# A nanobody against D,D-heptose 1,7-bisphosphate phosphatase

A leucine flanked by cysteines sits in a surface loop of D,D-heptose 1,7-bisphosphate phosphatase from Actinomycetes. Together with a nearby helix and a short strand, this loop formed the modelled binding site for a 122-residue nanobody. All structures and binding effects described here came from computation, not experiment.

Target sequence: MDTARDVHGGDTASEPSTRMTEGLPGLAFDLVLLDRDGVLNRDLARGVRHQSDWEWLPEAREAVRMLSESGTRMMVVTNQANIGRGLLARAELNAIHRRMIDGLRPVRFSLDDVFACPHTPDDGCLCRKPRPGMILAALKRAQVRPDRTLLIGDQESDIAAAQAAGCWAIHVRSGKGDPPEDARAGHLGSACDLLSVVRSLHGSDRPGTARPNQG

Starting nanobody: QVQLQESGGGLVQPGGSLRLSCAASGFTSNDWFLYWVRQAPGEGREWVSVIDLEDGSTYYADSVKGRFTIARDNVKNTLYLLMDSLKSDDTAVYYCAALNFGGALVPGLDHWGQGTQVTVSS

The predicted pose of the binder on its target:
Amino acid sequence: MDTARDVHGGDTASEPSTRMTEGLPGLAFDLVLLDRDGVLNRDLARGVRHQSDWEWLPEAREAVRMLSESGTRMMVVTNQANIGRGLLARAELNAIHRRMIDGLRPVRFSLDDVFACPHTPDDGCLCRKPRPGMILAALKRAQVRPDRTLLIGDQESDIAAAQAAGCWAIHVRSGKGDPPEDARAGHLGSACDLLSVVRSLHGSDRPGTARPNQG
Amino acid sequence: QVQLQESGGGLVQPGGSLRLSCAASGFTSNDWFLYWVRQAPGEGREWVSVIDLEDGSTYYADSVKGRFTIARDNVKNTLYLLMDSLKSDDTAVYYCAALNFGGALVPGLDHWGQGTQVTVSS
């Protein structure tokens, strides 16, 4: 069975519309993958280990609401090594994620939209970013092509995971990491925070707008 | 239940080729990724290549693109890693592994073989 299309660029006569840095009017996405810590919520040195540790980053909920209103599907892909370290129970992670989901209302979001890798770096799993496993699983669940998918994350490992899966990526400075110094295929640049990325996506080229910016 | 057993490792000269096999059985559905991971002496594990059992899509780490090919024989239930243009940096224990993408990711859900040694030396 080799009739499957090459997800990295062998299907159709078109490439992604343009390769852009920050301010992305030439690209459209069917799926946005969000890192959690440093993108949606404040990252903590020891990690978020109880639902009472959760603190929304400024404007993160507005950004998610804007993506939802534009019809863009969203999922979360997050490394949660504290589970593998025995410092965070699965039940407490679920409670943290239910608090996150409640805070996003009325945007419809469920635990099925959240992929969390429980492994430590030494476990060698496929799912812990920079490896692509969570992204690949999300693509299958959403039935979306990698080249129609944007990952937004705050660390180099996020960008590398998106690259490994054939997805586009944007770095945000709202978390711990610096943008990668080396150019990577699919890395579209860096922005201050999630809202900044979302505003760039709502430029004149957005699908579903009746009138792109007439300039 | 999922069982994985690697074979085909050995000693090979730089520039040489080798084929690893993984007998992979016990799957009750197609919603799995099968993958190869390697661990060089004194280093952490590094993913090498992935195949999606459902649609046959393949993915490769940058360090092996163009040199390694992952393939599956559905009749024999065998996963292969065809390694060409081998370098000393490819020396490692190679593991076959499986990840289910039809359910939640939880600790211990990945299935692993015991590993097979590949040594590239002149």
């Amino acid at each position: 069975m080799d009739t499957a299309r090459d997800v990295h660029g062998g299907d159709t006569a078109s490439e992604p519309s343009t390769r852009m840095t920050e301010g992305l009017p030439g690209l459209a996405f069917d799926l946005v993958l969000l890192d959690r810590d440093g993108v949606l919520n404040r990252d903590l040195a020891r990690g978020v280990r109880h639902q009472s540790d959760w603190e929304w980053l400024p404007e993160a909920r507005e950004a998610v609401r804007m993506l939802s209103e534009s019809g863009t599907r969203m999922m979360v892909v997050t490394n949660q090594a504290n589970i593998g370290r025995g410092l965070l129970a699965r039940a407490e992670l679920n409670a943290i994620h239910r608090r996150m989901i409640d805070g996003l209302r009325p945007v419809r979001f469920s635990l099925d939209d959240v992929f969390a890798c429980p492994h430590t770096p030494d476990d060698g799993c496929l799912c812990r970013k920079p490896r692509p496993g969570m992204i690949l699983a999300a693509l299958k669940r959403a039935q979306v092509r990698p080249d129609r998918t944007l990952l937004i994350g705050d660390q180099e490992s996020d960008i590398a995971a998106a690259q490994a899966a054939g997805c586009w990526a944007i770095h945000v400075r709202s978390g711990k990491g610096d943008p990668p110094e080396d150019a990577r295929a699919g890395h579209l640049g860096s922005a201050c925070d999630l809202l900044s990325v979302v505003r760039s996506l709502h430029g004149s080229d957005r699908p579903g707008t009746a009138r792109p910016n007439q300039g | 239940q999922v069982q994985l057993q690697e074979s085909g490792g050995g000693l090979v000269q730089p520039g040489g080729s080798l084929r690893l096999s993984c007998a992979a059985s016990g799957f009750t559905s197609n919603d799995w990724f099968l993958y190869w991971v390697r661990q060089a002496p004194g280093e952490g594990r590094e993913w090498v290549s992935v195949i999606d059992l459902e649609d046959g899509s393949t993915y490769y780490a940058d360090s092996v693109k163009g040199r390694f090919t992952i393939a599956r024989d559905n009749v024999k239930n065998t996963l292969y890693l065809l390694m060409d243009s081998l370098k000393s940096d490819d020396t490692a224990v190679y593991y076959c592994a499986a990840l289910n993408f039809g359910g939640a990711l939880v600790p211990g859900l990945d299935h692993w073989g015991q590993g097979t040694q590949v040594t590239v030396s002149s």

Residues are numbered sequentially along each chain, not by an antibody scheme. In the starting model, the loop leucine, Leu126, lay against the binder's Tyr35 and Leu99. On the target helix, Leu136, Ala137 and Lys140 met the binder's Phe33, and Lys140 also formed salt bridges with Asp52, Glu54 and Asp55 of CDR2. Each variant carried one mutation and was compared with the working design, the best sequence up to that point.

## CDR3 and the helix-facing side of CDR1

Variant G103L, assessed against the target, gave essentially no change in predicted affinity. Gly103 of CDR3 had only grazed the target's Arg141, and leucine found no lasting partner. The added hydrophobic surface apparently had nothing to bury itself against, and glycine was retained.

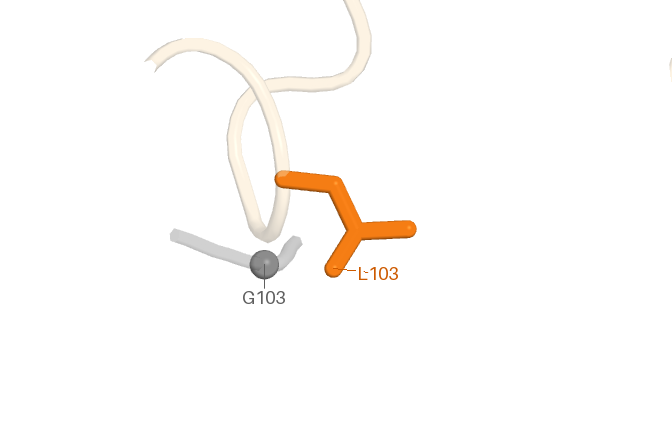
G103L, with the old residue in gray and the new in orange; target residues, blue in other close-ups, are too distant to be drawn. Dashes in these pictures mark polar contacts in a single prediction; the discussion ignores those that don't recur across predictions.

Following D110R, the target was expected to be bound far more weakly than by the working design. Asp110 of CDR3 had made only light contact with the target's His119, Cys125 and Leu126, yet the arginine variant could not be placed reliably. The reversed charge or the longer side chain may have been responsible, but the contacts did not settle the matter. Aspartate stayed.

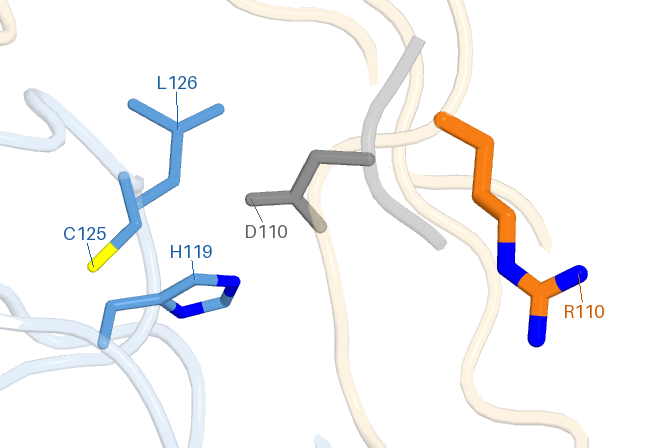
D110R, with target residues His119, Cys125 and Leu126.

The binder carrying F33V fell far short of the working design in predicted binding. In CDR1, the Phe33 ring had rested across the target's Leu136, Ala137 and Lys140, whereas valine merely brushed Leu126. The nanobody shifted, and although new contacts formed elsewhere, its Asp55 and Phe101 both lost hold of Lys140. A short, branched side chain probably could not span the distance to the helix, and the mutation was discarded.

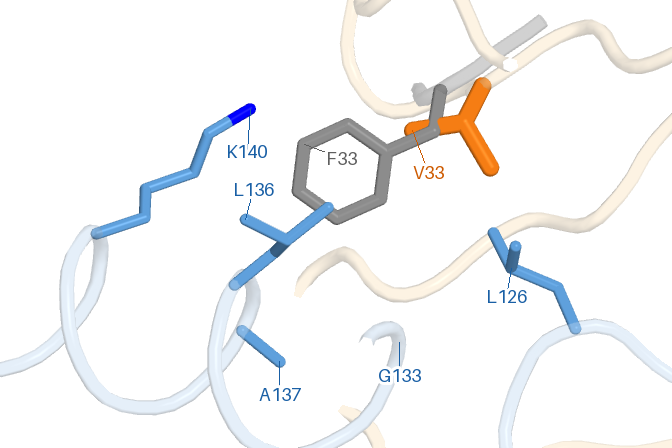
F33V, with target residues Leu126, Gly133, Leu136, Ala137 and Lys140.

Against the working design, L109R was predicted to win on binding. Leu109 of CDR3 had no steady partner, and arginine only skimmed the target's His119. Nearby, however, the binder's Val106 gained a backbone hydrogen bond to the target's Arg90 and a contact with Pro118, while binder Asp55 lost its salt bridge to Lys140. The benefit may therefore have been indirect, with a residue better suited to solvent letting CDR3 settle differently. L109R was carried forward.

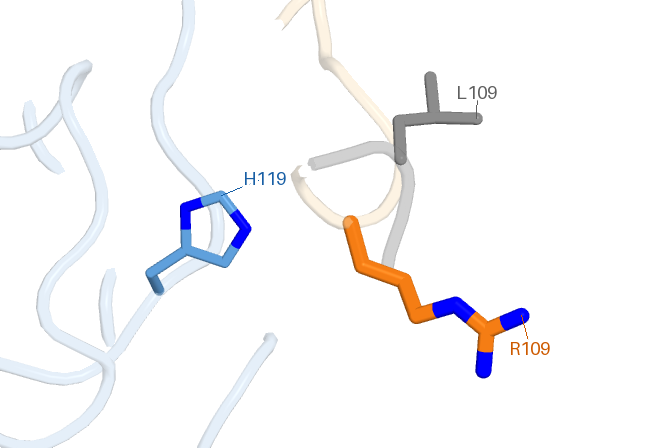
L109R, with target residue His119.

Variant F33P showed a large loss in computed affinity. Proline kept none of phenylalanine's contacts with the target helix, and the nanobody moved. Its framework residues Arg45 and Trp47 formed backbone hydrogen bonds with the target's Asp122 and Gly124, giving up interactions with Arg131 and Pro132. Proline removed the aromatic surface and may also have strained the CDR1 backbone. Phe33 was kept.

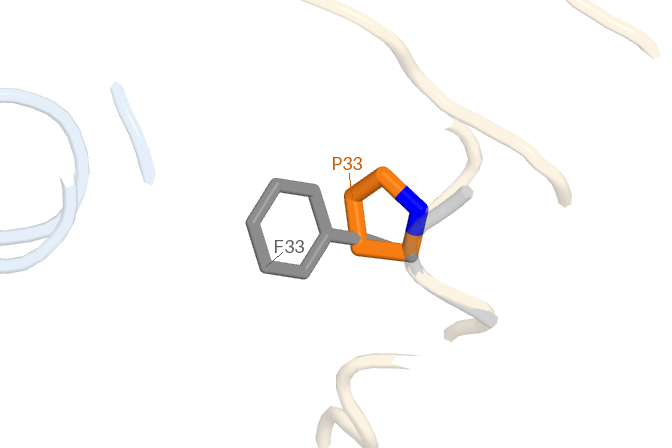
F33P, with the old binder superimposed on the new pose and no target residue near enough to be drawn.

## The target strand

With L105T, the target was predicted to be bound far better than by the working design. Leu105 of CDR3 had lain against the target's Asp112 and Val114, its backbone hydrogen-bonded to that of Ala116. Threonine preserved these interactions, reached Phe115 and added a hydrogen bond to the Val114 backbone. Its hydroxyl probably suited the strand because exposed backbone groups need polar partners, which a leucine side chain cannot supply. Elsewhere, the binder's Phe33 and Asp110 engaged the target's Leu126, and binder Pro107 met Cys127. L105T joined L109R in the working design.

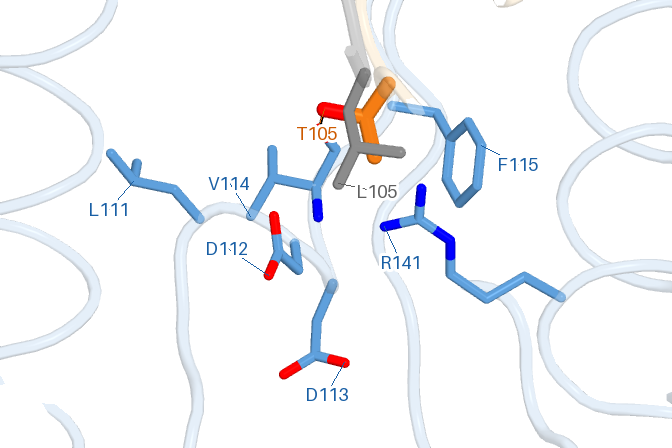
L105T, with target residues Leu111 through Phe115 and Arg141.

## Between the leucine loop and the helix

The binder carrying V50W greatly underperformed the working design in modelled binding. Val50 of CDR2 had touched the target's Leu126, but tryptophan lay against Leu136 instead. The binder's Tyr59, Phe33 and Asp52 lost their packing with Leu136, Ala137 and Lys140, respectively. The bulky indole seemed to crowd its neighbours away from the helix, and valine remained.

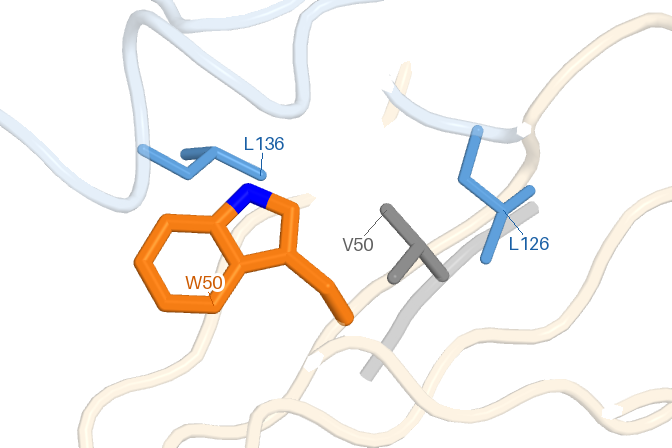
V50W, with target residues Leu126 and Leu136.

F33P, now made in the design containing Thr105, was again predicted to lose heavily. Phenylalanine had linked the target's Leu126 to Leu136, Ala137 and Lys140, and proline held none of them. As the pose shifted, the binder's Arg45 lost its hydrogen bond to the target's Arg131, and binder Trp47 left Pro132 and Ala164. The added strand contacts evidently could not compensate, and the variant was dropped.

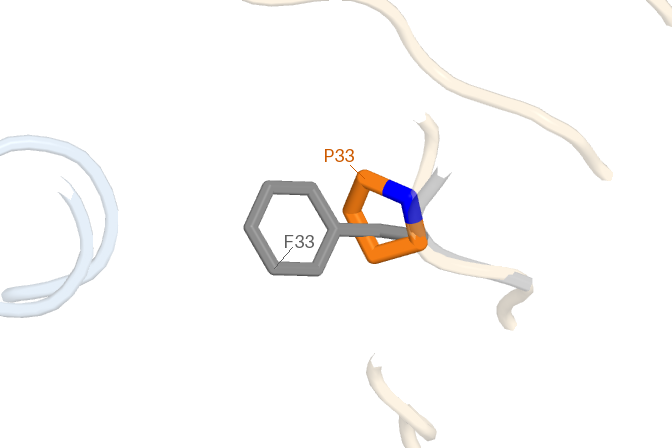
F33P in the Thr105 background, with the old binder overlaid on the new pose and no target residue within drawing distance.

Variant F33Y produced no appreciable change in computed affinity. Tyrosine kept the contacts with the target's Leu126 and Leu136 but not those with Ala137 and Lys140. Set beside valine and proline, this suggested that an aromatic ring mattered more than its exact set of partners. The working design kept phenylalanine.

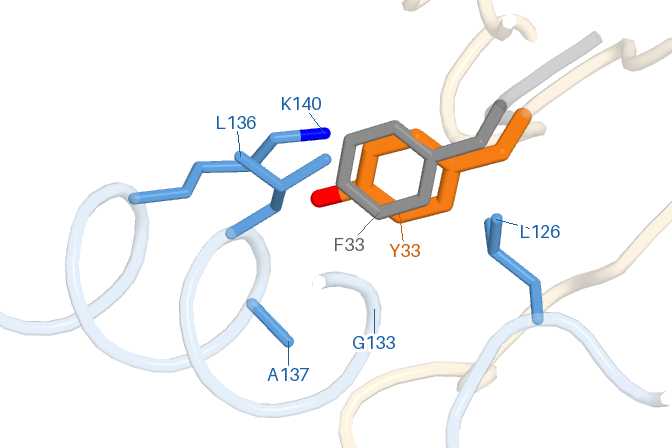
F33Y, with target residues Leu126, Gly133, Leu136, Ala137 and Lys140.

Following D52T, the target was expected to be bound about as well as before. Asp52 of CDR2 had leaned against the target's Lys140 and formed a salt bridge with it, while threonine made no stable contact. Surface salt bridges often contribute little because water competes for both charges, and the binder's nearby Glu54 may have sufficed. The mutation was not adopted.

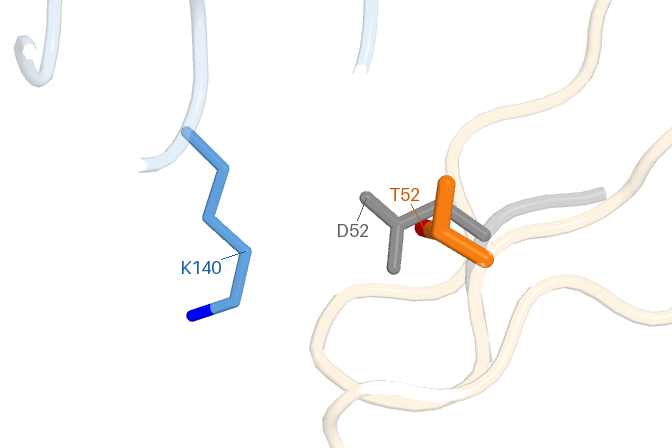
D52T, with target residue Lys140.

The binder carrying Y35V trailed the working design in predicted binding. Both residues at this CDR1 position touched the target's Leu126, but with valine the binder's Ala97, Asp110 and Trp112 closed around that leucine while Phe33 lost it. Backbone hydrogen bonds from CDR3 to the target's Arg90 and His119 also disappeared. The larger tyrosine may have held the target loop in a position that suited the rest of the interface, and it was retained.

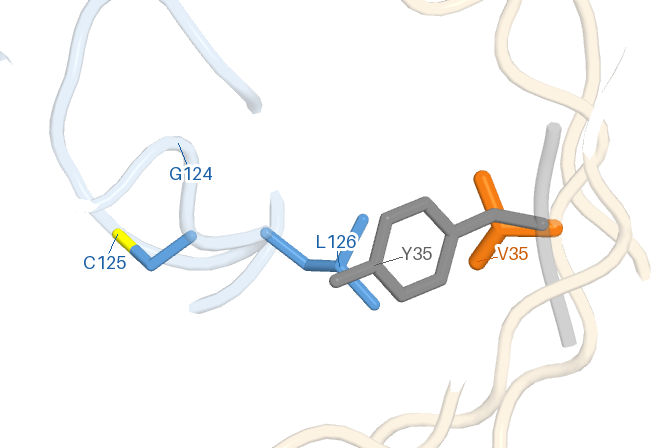
Y35V, with target residues Gly124, Cys125 and Leu126.

## CDR3 and the patch around the target's Met134

Against the working design, F101N was predicted to lose on binding. Phe101 of CDR3 had covered a largely nonpolar patch formed by the target's Phe115, Gly133, Met134 and Ala137. Asparagine touched only Lys140, and the binder's Asp52 lost its packing with that lysine. A small polar amide was presumably a poor cover for this surface, so phenylalanine stayed.

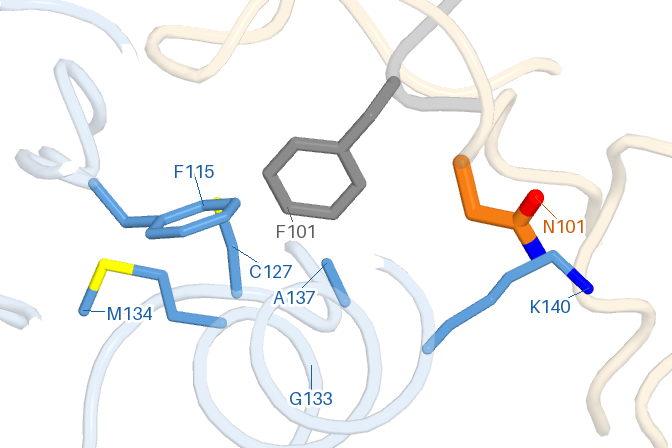
F101N, with target residues Phe115, Cys127, Gly133, Met134, Ala137 and Lys140.

Variant P107L gave a gain in computed affinity. Pro107 of CDR3 had sat against the target's Pro118 and Cys127, with a backbone hydrogen bond to Arg90. Leucine kept Cys127, extended to Met134 and Ala137, and paired its backbone with that of Ala116. The binder's Phe101 moved from Phe115, Gly133 and Met134 toward Lys140, and Asp55 regained its salt bridge. Leucine offers both a longer hydrophobic reach and a backbone NH that proline lacks, and either could have helped. P107L entered the working design.

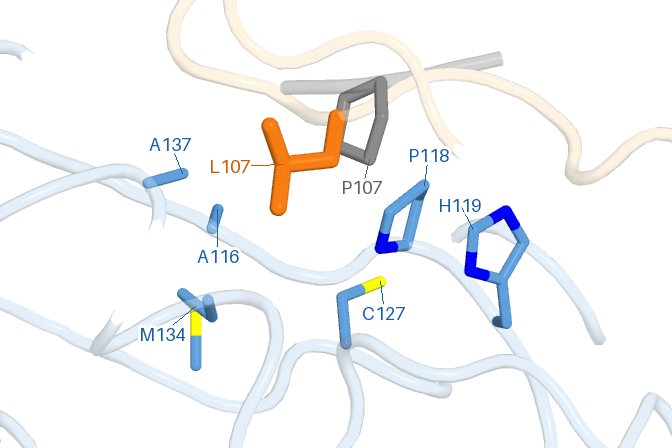
P107L, with target residues Ala116, Pro118, His119, Cys127, Met134 and Ala137.

## CDR1 beside the leucine loop

With F33L, the target was expected to be bound less well than by the working design. Leucine reached the target's Leu126 and Leu136 but gave up Ala137 and Lys140, and the binder's Thr105 lost its hydrogen bonds to the backbone of target residues Leu111 and Val114. Tyrosine had earlier kept the same partners as leucine without penalty, so the flat shape of a ring probably mattered beyond hydrophobicity alone. Phe33 remained.

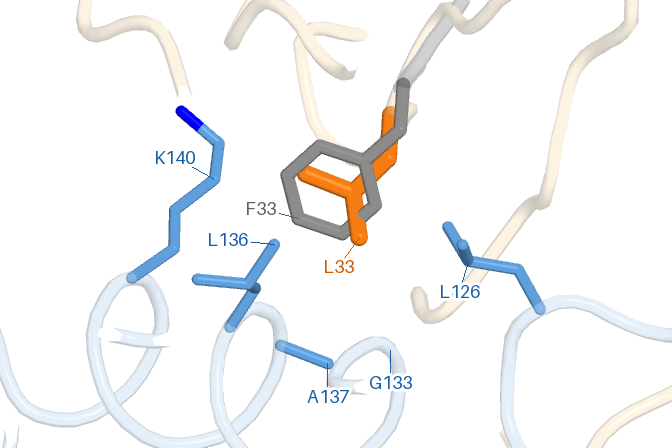
F33L, with target residues Leu126, Gly133, Leu136, Ala137 and Lys140.

The binder carrying Y35I fell far below the working design in predicted binding. In this background, Tyr35 both touched the target's Leu126 and hydrogen-bonded to its backbone. Isoleucine kept only the nonpolar contact, while the binder's Val50 and Leu107 lost Leu126 and Ala137, respectively. As with valine, a branched aliphatic residue seemed unable to replace tyrosine, although neither variant separated the role of the ring from that of the hydroxyl. Tyrosine was kept.

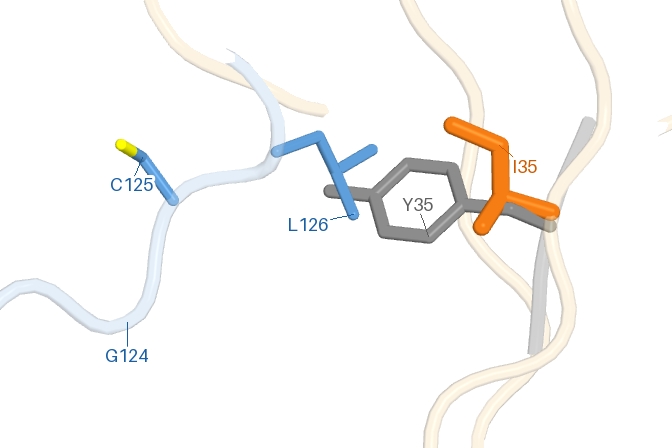
Y35I, with target residues Gly124, Cys125 and Leu126.

## The whole interface

The best design overall carried L105T/P107L/L109R. Its interface was modelled with confidence, and it was predicted to bind far better than the starting nanobody.

Final sequence: QVQLQESGGGLVQPGGSLRLSCAASGFTSNDWFLYWVRQAPGEGREWVSVIDLEDGSTYYADSVKGRFTIARDNVKNTLYLLMDSLKSDDTAVYYCAALNFGGATVLGRDHWGQGTQVTVSS

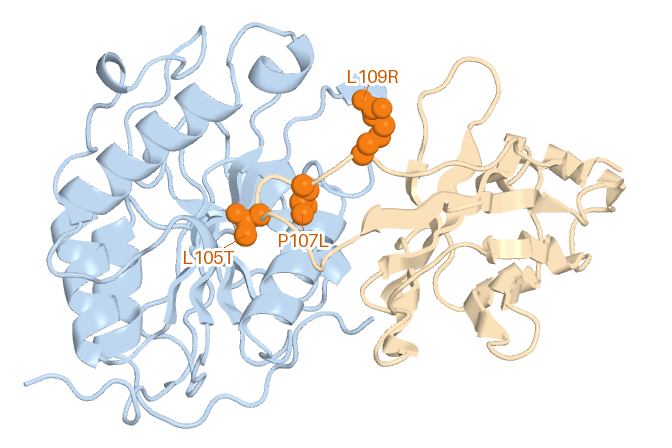
The final complex, with the target in pale blue, the binder in pale orange and the side chains of L105T/P107L/L109R as orange spheres.

For this target, the predictions favored aromatic residues in CDR1: phenylalanine or tyrosine at binder position 33, between the target's Leu126 and the helix, and tyrosine at 35, against the loop. In CDR3 they favored threonine at 105 to hydrogen-bond with the strand, with phenylalanine at 101 and leucine at 107 to cover the nonpolar face of the helix. Arginine was preferred to leucine at the peripheral position 109, while positions 52 and 103 each tolerated the one substitution tried. The models disfavored aliphatic residues or proline at 33, valine or isoleucine at 35, a bulky tryptophan at 50, a small polar residue at 101, and arginine in place of Asp110.